# Fitting a minibinder to the toxin RelE

A protein surface that mixes hydrocarbon with charge poses a double problem: a binder must cover the nonpolar side chains while leaving the charged ones with water or a suitable partner. The target here, the addiction module toxin RelE from Frankiaceae, presents such a surface, built largely from helices and adjoining strands. All structures and binding effects described here are inferred by computation, and none has been measured.

Target sequence: MIVDWTGEFDRWLTRAEDQGGRLLAVVVALLQALAELPARPTEESATFKRVRQARRHELWRVAHPFEPDVAVRIICWFPEDDRVVLALIGFDKKPIGDVFYASASARGEALVDAWLRRQEGGAQ

Starting minibinder, 67 residues: LNITLAAVDDPEGRRFIIGEVRKEIARLEEANARNAADGDDRRYEYNERKITFLRLMLAVLEKLEAQ

Modelled complex:
């Protein structure tokens, strides 16, 4: 798939680059997992799960299935073009239950809305 | 191109992956020279987006290598 990303993700990635080390290695592996997707996932897996708190847009999260020392997650979305995945938000702390994902999904859906407005508002 | 966490964590594996990413960028750039000559704008733009992502990956991998 074509991997695209938001400004919020880019700023987070810049901070992850400053930390470096195993955190950044996990980020590379997750971005590659997005790029290697043949199509939008139709089933959950250890790597790809639905963000069930997201009610307006179908949000997914990608995580390394066996990473006891690093809890990196990337929230992503698939535009109607099924060759593209959009990386919305990265976080590098273990999520604390449903409250965390409610906040992350609200932010993720706002980022999707902003992306869609740019597509509708111009030739971009 | 298959990039695993185990390969990225190993300094020698990481160095190999950097080389492979650079080769893939060069291959896509060469293909786009041909797509431009053929007027295949759709394939040209598709490859440009792949190159943009691979350059992001390369920048991150080179940051890891410098550490």
């Amino acid at each position: 798939m074509i991997v695209d990303w938001t400004g919020e993700f880019d700023r987070w990635l810049t901070r992850a680059e400053d930390q470096g080390g195993r955190l950044l290695a996990v980020v590379v592996a997750l971005l590659q997992a997005l790029a290697e997707l043949p199509a939008r996932p139709t089933e959950e897996s250890a790597t790809f799960k639905r963000v069930r708190q997201a009610r307006r847009h179908e949000l997914w999260r990608v995580a390394h299935p066996f990473e006891p020392d690093v809890a990196v997650r990337i929230i992503c979305w698939f535009p109607e073009d099924d060759r593209v995945v959009l990386a919305l938000i990265g976080f590098d702390k273990k999520p604390i239950g449903d409250v965390f994902y409610a906040s992350a999904s609200a932010r993720g859906e706002a980022l999707v809305d902003a992306w869609l407005r740019r597509q509708e508002g111009g030739a971009q | 191109l298959n990039i695993t966490l185990a390969a990225v964590d190993d300094p020698e594996g990481r160095r190999f992956i950097i080389g492979e990413v650079r080769k893939e960028i060069a291959r896509l750039e060469e293909a786009n020279a041909r797509n431009a000559a053929d007027g295949d704008d759709r394939r040209y733009e598709y490859n440009e987006r792949k190159i943009t992502f691979l350059r992001l990956m390369l920048a991150v991998l080179e940051k890891l290598e410098a550490q």

Each mutant is made from the working design, meaning the best so far, and is compared with it.

## 1. D9Y

What happens when tyrosine replaces D9, a residue in binder helix 1 that forms a salt bridge with target R22?

The mutant scores about level with the working design and is not kept. Y9 lies against target R22 and A25 and hydrogen-bonds to E67, while binder L5 gains contact with target A29. These gains may offset the lost salt bridge.

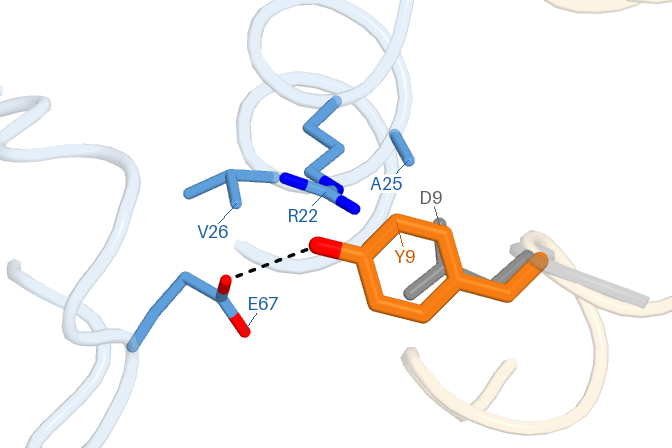
D9Y near target R22, A25, V26 and E67, with the old side chain gray, the new one orange and target residues blue. Throughout, dashed lines are the polar contacts of just the one model drawn; the description keeps to bonds found in a majority of the models.

## 2. N2Y, I3Y and L5N

In the binder's opening loop, N2 grazes target E36 and I3 rests on target Q32. L5, in helix 1, meets target A25, V26 and H64. How do two tyrosines and an asparagine fare here?

The mutant scores far below the working design and cannot be placed reliably on RelE. A polar amide may suit the nonpolar A25 and V26 poorly, though the tyrosines could also contribute.

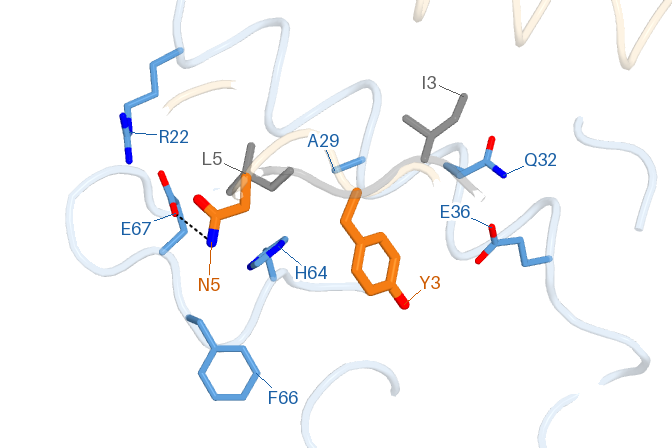
L5N and I3Y with target residues including Q32, E36 and H64.

## 3. T52V, V60W and L64V

Along binder helix 3, T52 brushes target W5, V60 meets target L13, L24 and V28, and L64 covers target G21, L24 and A25. What follows from a tryptophan at 60 with valines at 52 and 64?

The combination is predicted to impair binding severely, leaving the binder's position uncertain. Tryptophan may crowd the interface, and valine favors helices less than leucine does, but the effects cannot be separated.

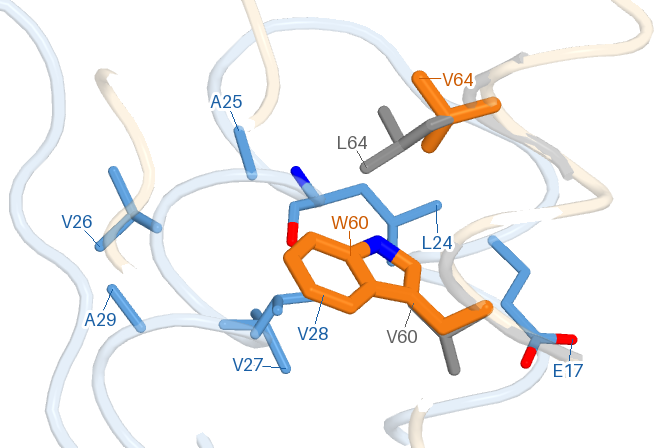
V60W and L64V laid onto the earlier design's pose, near target E17, L24, A25 and V28.

## 4. R49V, L61D and L64V

On the same binder helix, R49 leans on target I2, L61 on target V28, and L64 on target G21, L24 and A25. How does the design respond to valine, aspartate and valine in their places?

It scores far below the working design, and no dependable complex emerges. Aspartate is a plausible cause, since a carboxylate pays to shed water beside the nonpolar V28, but either valine could share the blame.

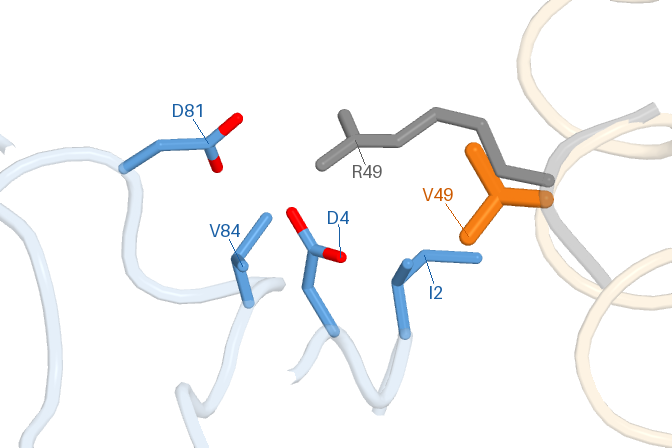
R49V overlaid on the earlier design's pose, with target I2, D4, D81 and V84.

## 5. L5M

Binder L5 sits against target A25, V26 and H64. What does methionine, another hydrophobic residue, do there?

This change alone is predicted to diminish binding greatly, and the new contacts cannot be assigned. The two residues are similar in size, so leucine's branched, less flexible shape may be what matters.

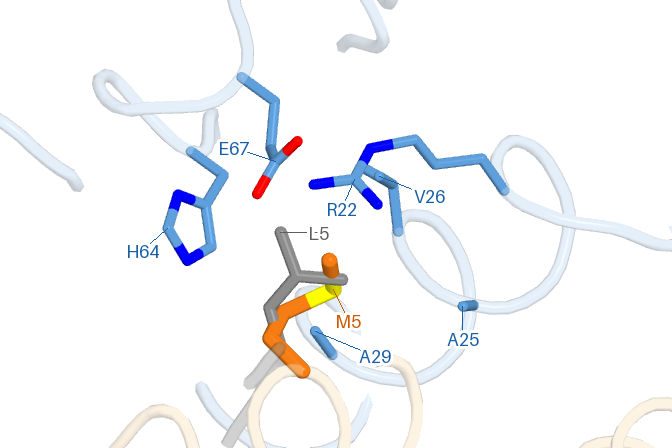
L5M with target residues including A25, V26 and H64.

## 6. K63N

K63, late in binder helix 3, lies along target E17 and L24. What is the effect of asparagine here?

The mutant scores far below the working design, with no trustworthy placement. Lysine offers a long hydrocarbon stem to L24 and a positive charge near E17. Asparagine has neither, which may explain the drop.

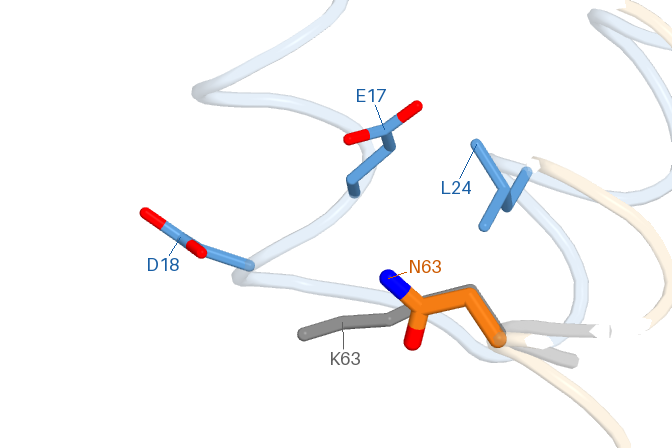
K63N laid onto the earlier design's pose, beside target E17, D18 and L24.

## 7. V8A, D9L and L56V

Binder V8 touches target A25, D9 pairs with target R22, and L56 in helix 3 meets target W5 and L13. What comes of trimming positions 8 and 56 while making 9 nonpolar?

Together the changes are predicted to impair binding. A8 only skims A25, L9 touches R22 and A25 without a salt bridge, and V56 keeps W5 but loses L13. Binder V60 and L61 also lose target L13 and V28, respectively, while binder I3 and Y46 gain target V28 and R83. Looser central packing probably outweighs these peripheral gains.

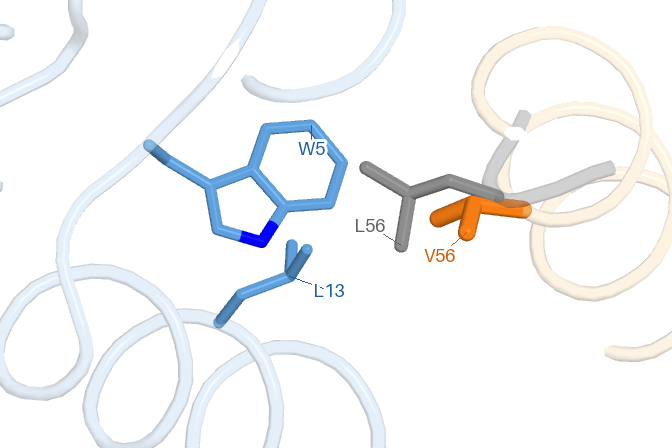
L56V with target W5 and L13.

## 8. I3A, L56I and M57W

Binder I3 contacts target Q32, L56 contacts target W5 and L13, and M57 reaches target V28, L31 and Q32. What if the first shrinks, the second is reshaped and the third grows?

The result scores far below the working design, and its orientation on RelE is unresolved. A rigid indole may not fit where methionine bends between neighbors, although this mutant does not isolate that change.

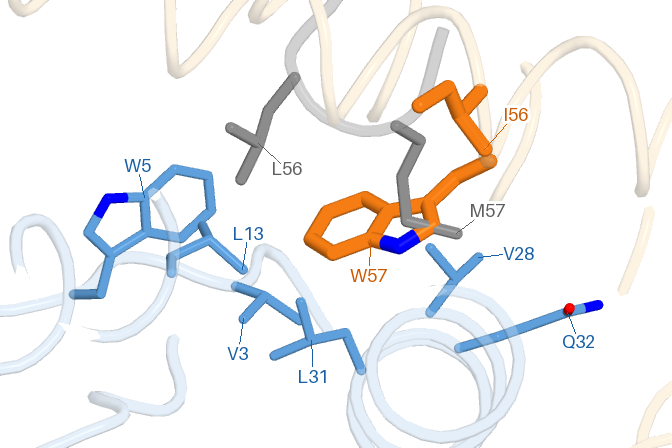
M57W and L56I among target V3, W5, L13, V28, L31 and Q32.

## 9. L1F

The binder's first residue, L1, hydrogen-bonds through its backbone to target Q32. How does phenylalanine perform there?

It is predicted to diminish binding sharply, and no reliable arrangement is found. The contacts do not explain this, since phenylalanine has the same backbone groups.

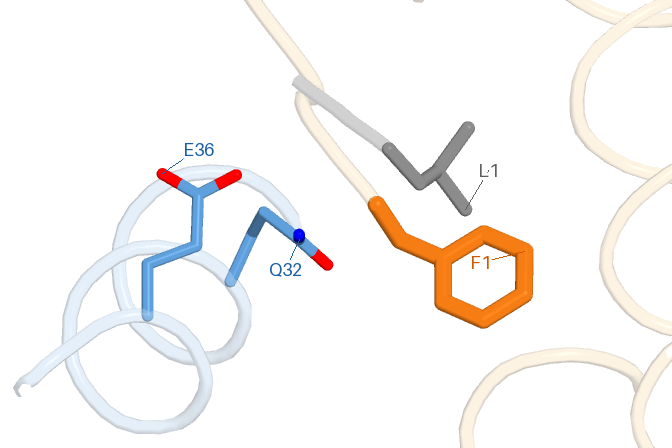
L1F near target Q32 and E36.

## 10. L64F

What does an aromatic ring do in place of binder L64, which covers target G21, L24 and A25?

The mutant scores far below the working design and has no well-defined position on the target. Glycine and alanine let a neighboring helix approach closely, so a bulky ring may hold the helices apart.

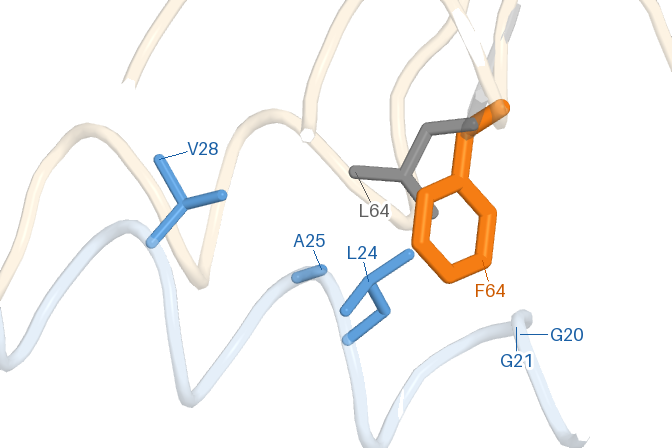
L64F overlaid on the earlier design's pose, with target G20, G21, L24, A25 and V28.

## 11. N2P

Binder N2 makes only glancing contact with target E36. What happens when proline stiffens this loop?

Predicted binding is essentially unchanged, and the working design stays as it is. P2 touches E36 just as lightly, suggesting that neither side chain contributes much.

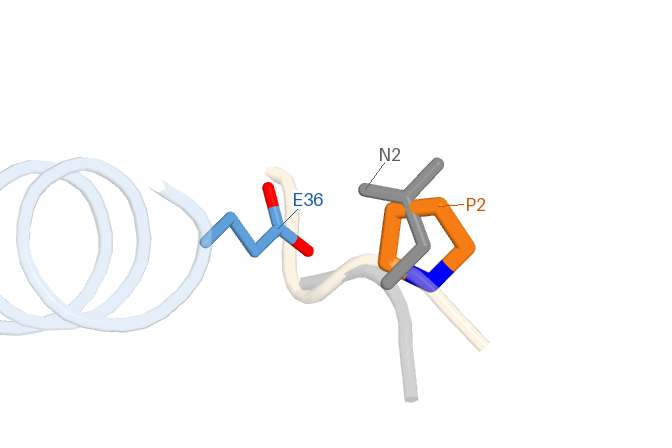
N2P beside target E36.

## 12. L1D, L5M and L64M

Binder L1 bonds through its backbone to target Q32, L5 meets target A25, V26 and H64, and L64 meets target G21, L24 and A25. How do an aspartate and two methionines compare with these leucines?

They are predicted to impair binding greatly, and the interface is too uncertain to describe. L5M causes a large drop by itself and may be enough to account for this one.

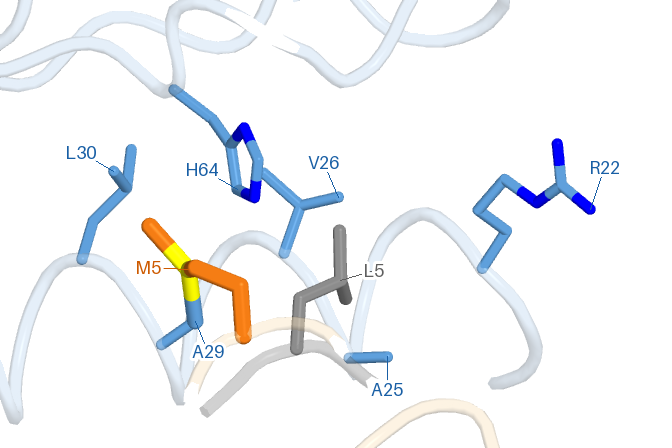
L5M with target residues including A25, V26, A29 and H64.

## 13. L64I

Binder L64 rests against target G21, L24 and A25. What follows when isoleucine moves its branch point closer to the backbone?

The change is predicted to improve binding, and this mutant becomes the working design. I64 retains L24 and A25 but no longer meets G21, so added contacts do not explain the gain. Its shape may simply suit this shallow surface better.

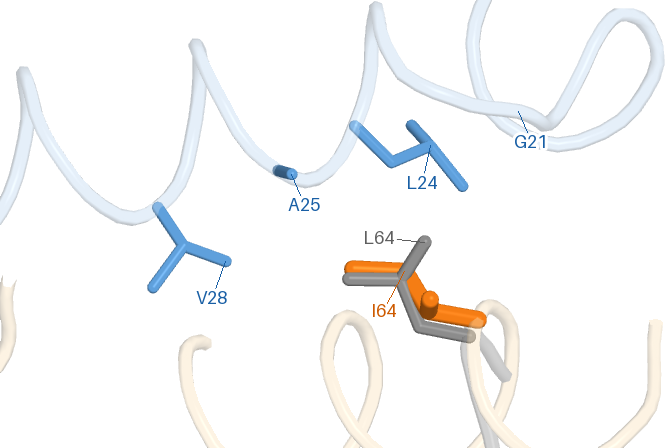
L64I with target G21, L24, A25 and V28.

## 14. K50M, F53V and L56F

In binder helix 3, K50 just reaches target I2, F53 spans target V3, W5, L31 and A35, and L56 meets target W5 and L13. What comes of placing methionine at 50 and shifting the aromatic ring from 53 to 56?

The mutant scores far below the working design, without a credible bound position. Valine probably cannot span the strand and helix that F53 connects, and F56 may add crowding, but neither is tested alone.

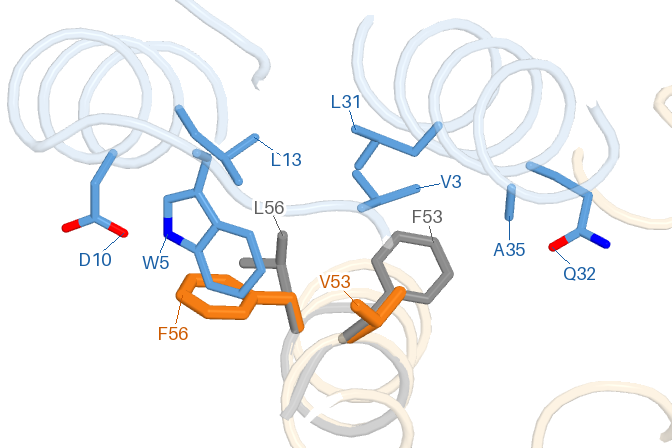
F53V and L56F laid onto the earlier design's pose, near target V3, W5, L13, L31 and A35.

## 15. L56W

How does tryptophan fare in place of binder L56, against target W5 and L13?

It is predicted to diminish binding. W56 keeps both partners, adds target L31 and hydrogen-bonds to target E17, which binder V60 now touches too. However, binder M57, V60 and L61 lose target L31, L13 and V28, respectively. The large ring seems to gain its contacts at the expense of its neighbors' packing.

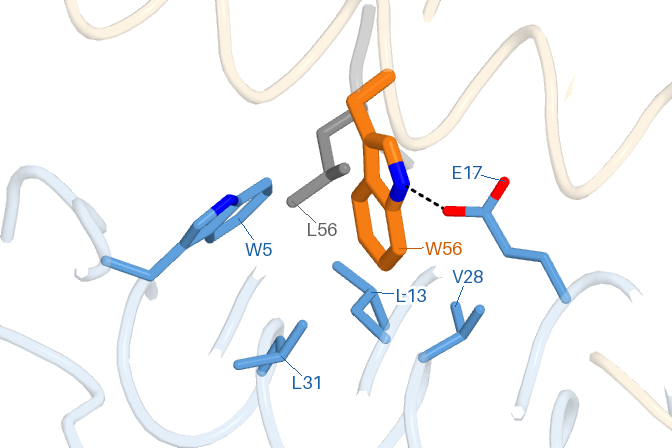
L56W among target W5, L13, E17, V28 and L31.

## 16. L1Q

What is the effect of polar glutamine at binder L1, whose backbone bonds to target Q32?

The mutant scores far below the working design, and its placement is unreliable. As with phenylalanine, a backbone contact gives no clear reason for this sensitivity to the side chain.

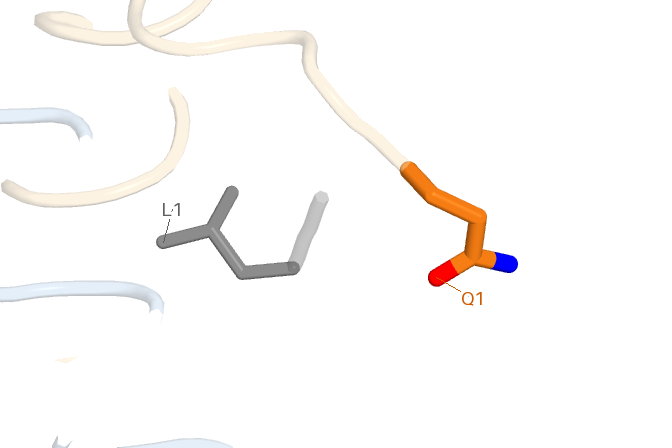
L1Q overlaid on the earlier design's pose, with no target residue close enough to draw.

## 17. A59R

A59, in binder helix 3, has no persistent contact with RelE. What happens when it becomes a long, positively charged arginine?

The change is predicted to boost binding and joins L64I in the working design. R59 forms salt bridges with target D10 and E17 and also lies against E17. Arginine appears to reach acidic groups beyond alanine's range while leaving the nonpolar packing in place.

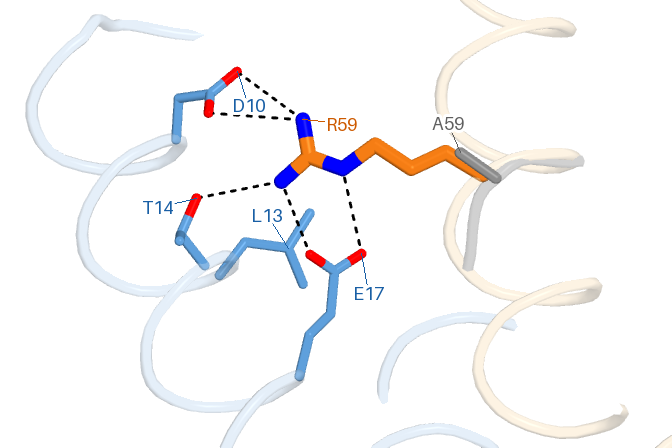
A59R with target D10, L13, T14 and E17.

## 18. T52M, L61F and I64L

Binder T52 now rests on target W5, L61 on target V28, and I64 on target L24 and A25. What do larger residues at 52 and 61 do alongside a return to leucine at 64?

The mutant scores far below the working design. M52 scarcely reaches W5, F61 keeps V28, and L64 keeps only L24. Binder M57 loses target V28 and Q32. Undoing L64I probably costs something, and the ring at 61 may also displace M57, one helical turn away.

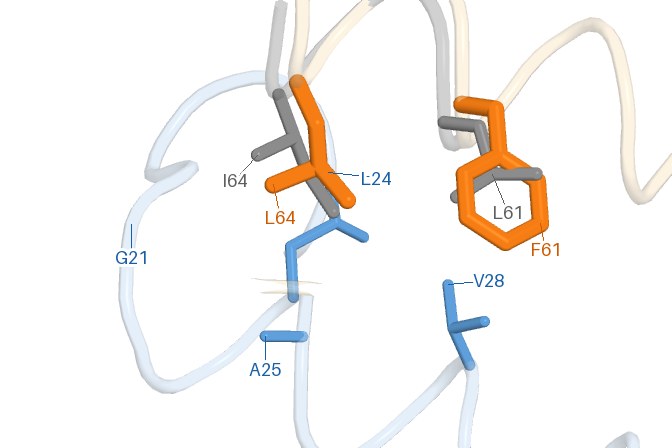
I64L and L61F near target G21, L24, A25 and V28.

## 19. D9K, T52D and V60L

Binder D9 pairs with target R22, T52 touches target W5, and V60 meets target L13, L24 and V28. What results from reversing the charge at 9, adding an acid at 52 and lengthening 60?

This mutant scores above the working design and replaces it. K9 makes a salt bridge with target E67 in place of the one to R22, and D52 only brushes W5. L60 keeps L13 and V28 while trading L24 for target E17, and binder I64 gains target G21. The new charge pair or leucine's longer reach may help, but no single change can be credited.

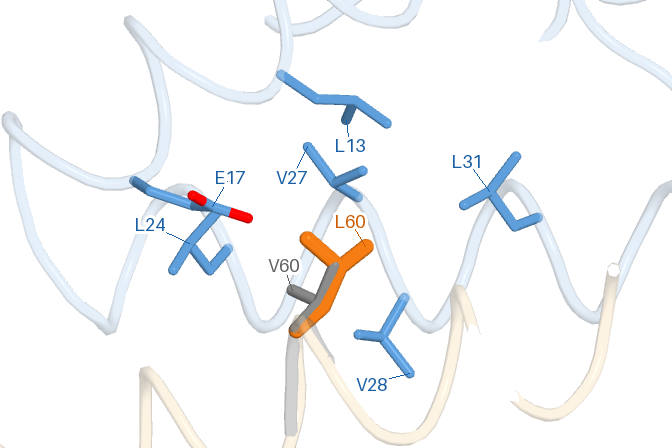
V60L among target L13, E17, L24, V27, V28 and L31.

## The resulting design

The best design overall carries D9K, T52D, A59R, V60L and L64I. It scores far above the start, and its interface is predicted with confidence.

Final sequence: LNITLAAVKDPEGRRFIIGEVRKEIARLEEANARNAADGDDRRYEYNERKIDFLRLMLRLLEKIEAQ

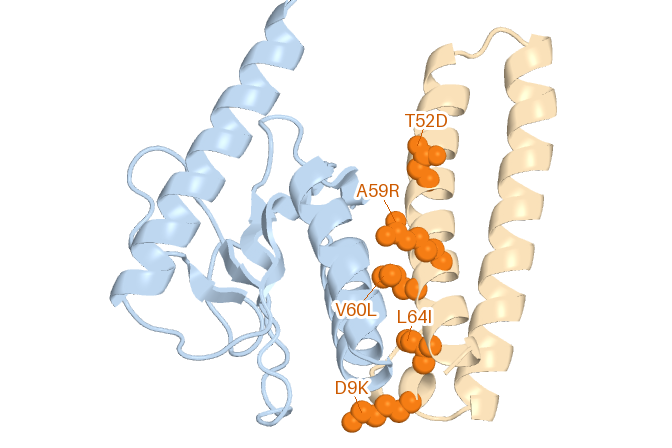
The whole final complex, with the target pale blue, the binder pale orange and side chains that differ from the start as orange spheres.

## What RelE wants from a binder

The predictions favor a closely fitted nonpolar face on binder helix 3. Aromatic F53 spans target V3, L31 and A35, while flexible M57 meets target V28, L31 and Q32. Leucines at binder positions 56, 60 and 61 together cover target W5, L13 and V28. At binder position 64, isoleucine is preferred to leucine, and leucine strongly to phenylalanine. Helix 1 adds L5 and V8 around target A25, with leucine much preferred to methionine at position 5.

Around this face, the predictions favor long, positive side chains near the target's acids. Binder R59 pairs with target D10 and E17 and, in the final complex, hydrogen-bonds to target T14, while binder K63 lies along target E17 and L24. Single changes support both. Binder K9, like L60 and D52, is supported only as part of a combination.

The models argue against extra aromatic bulk at binder positions 56 and 64 and, less certainly, at 57, 60 and 61. Combinations that shrink F53 or L56, or make L5 or L61 polar, also score poorly. Keeping leucine at binder position 1 is favored as well, although its contacts do not reveal why.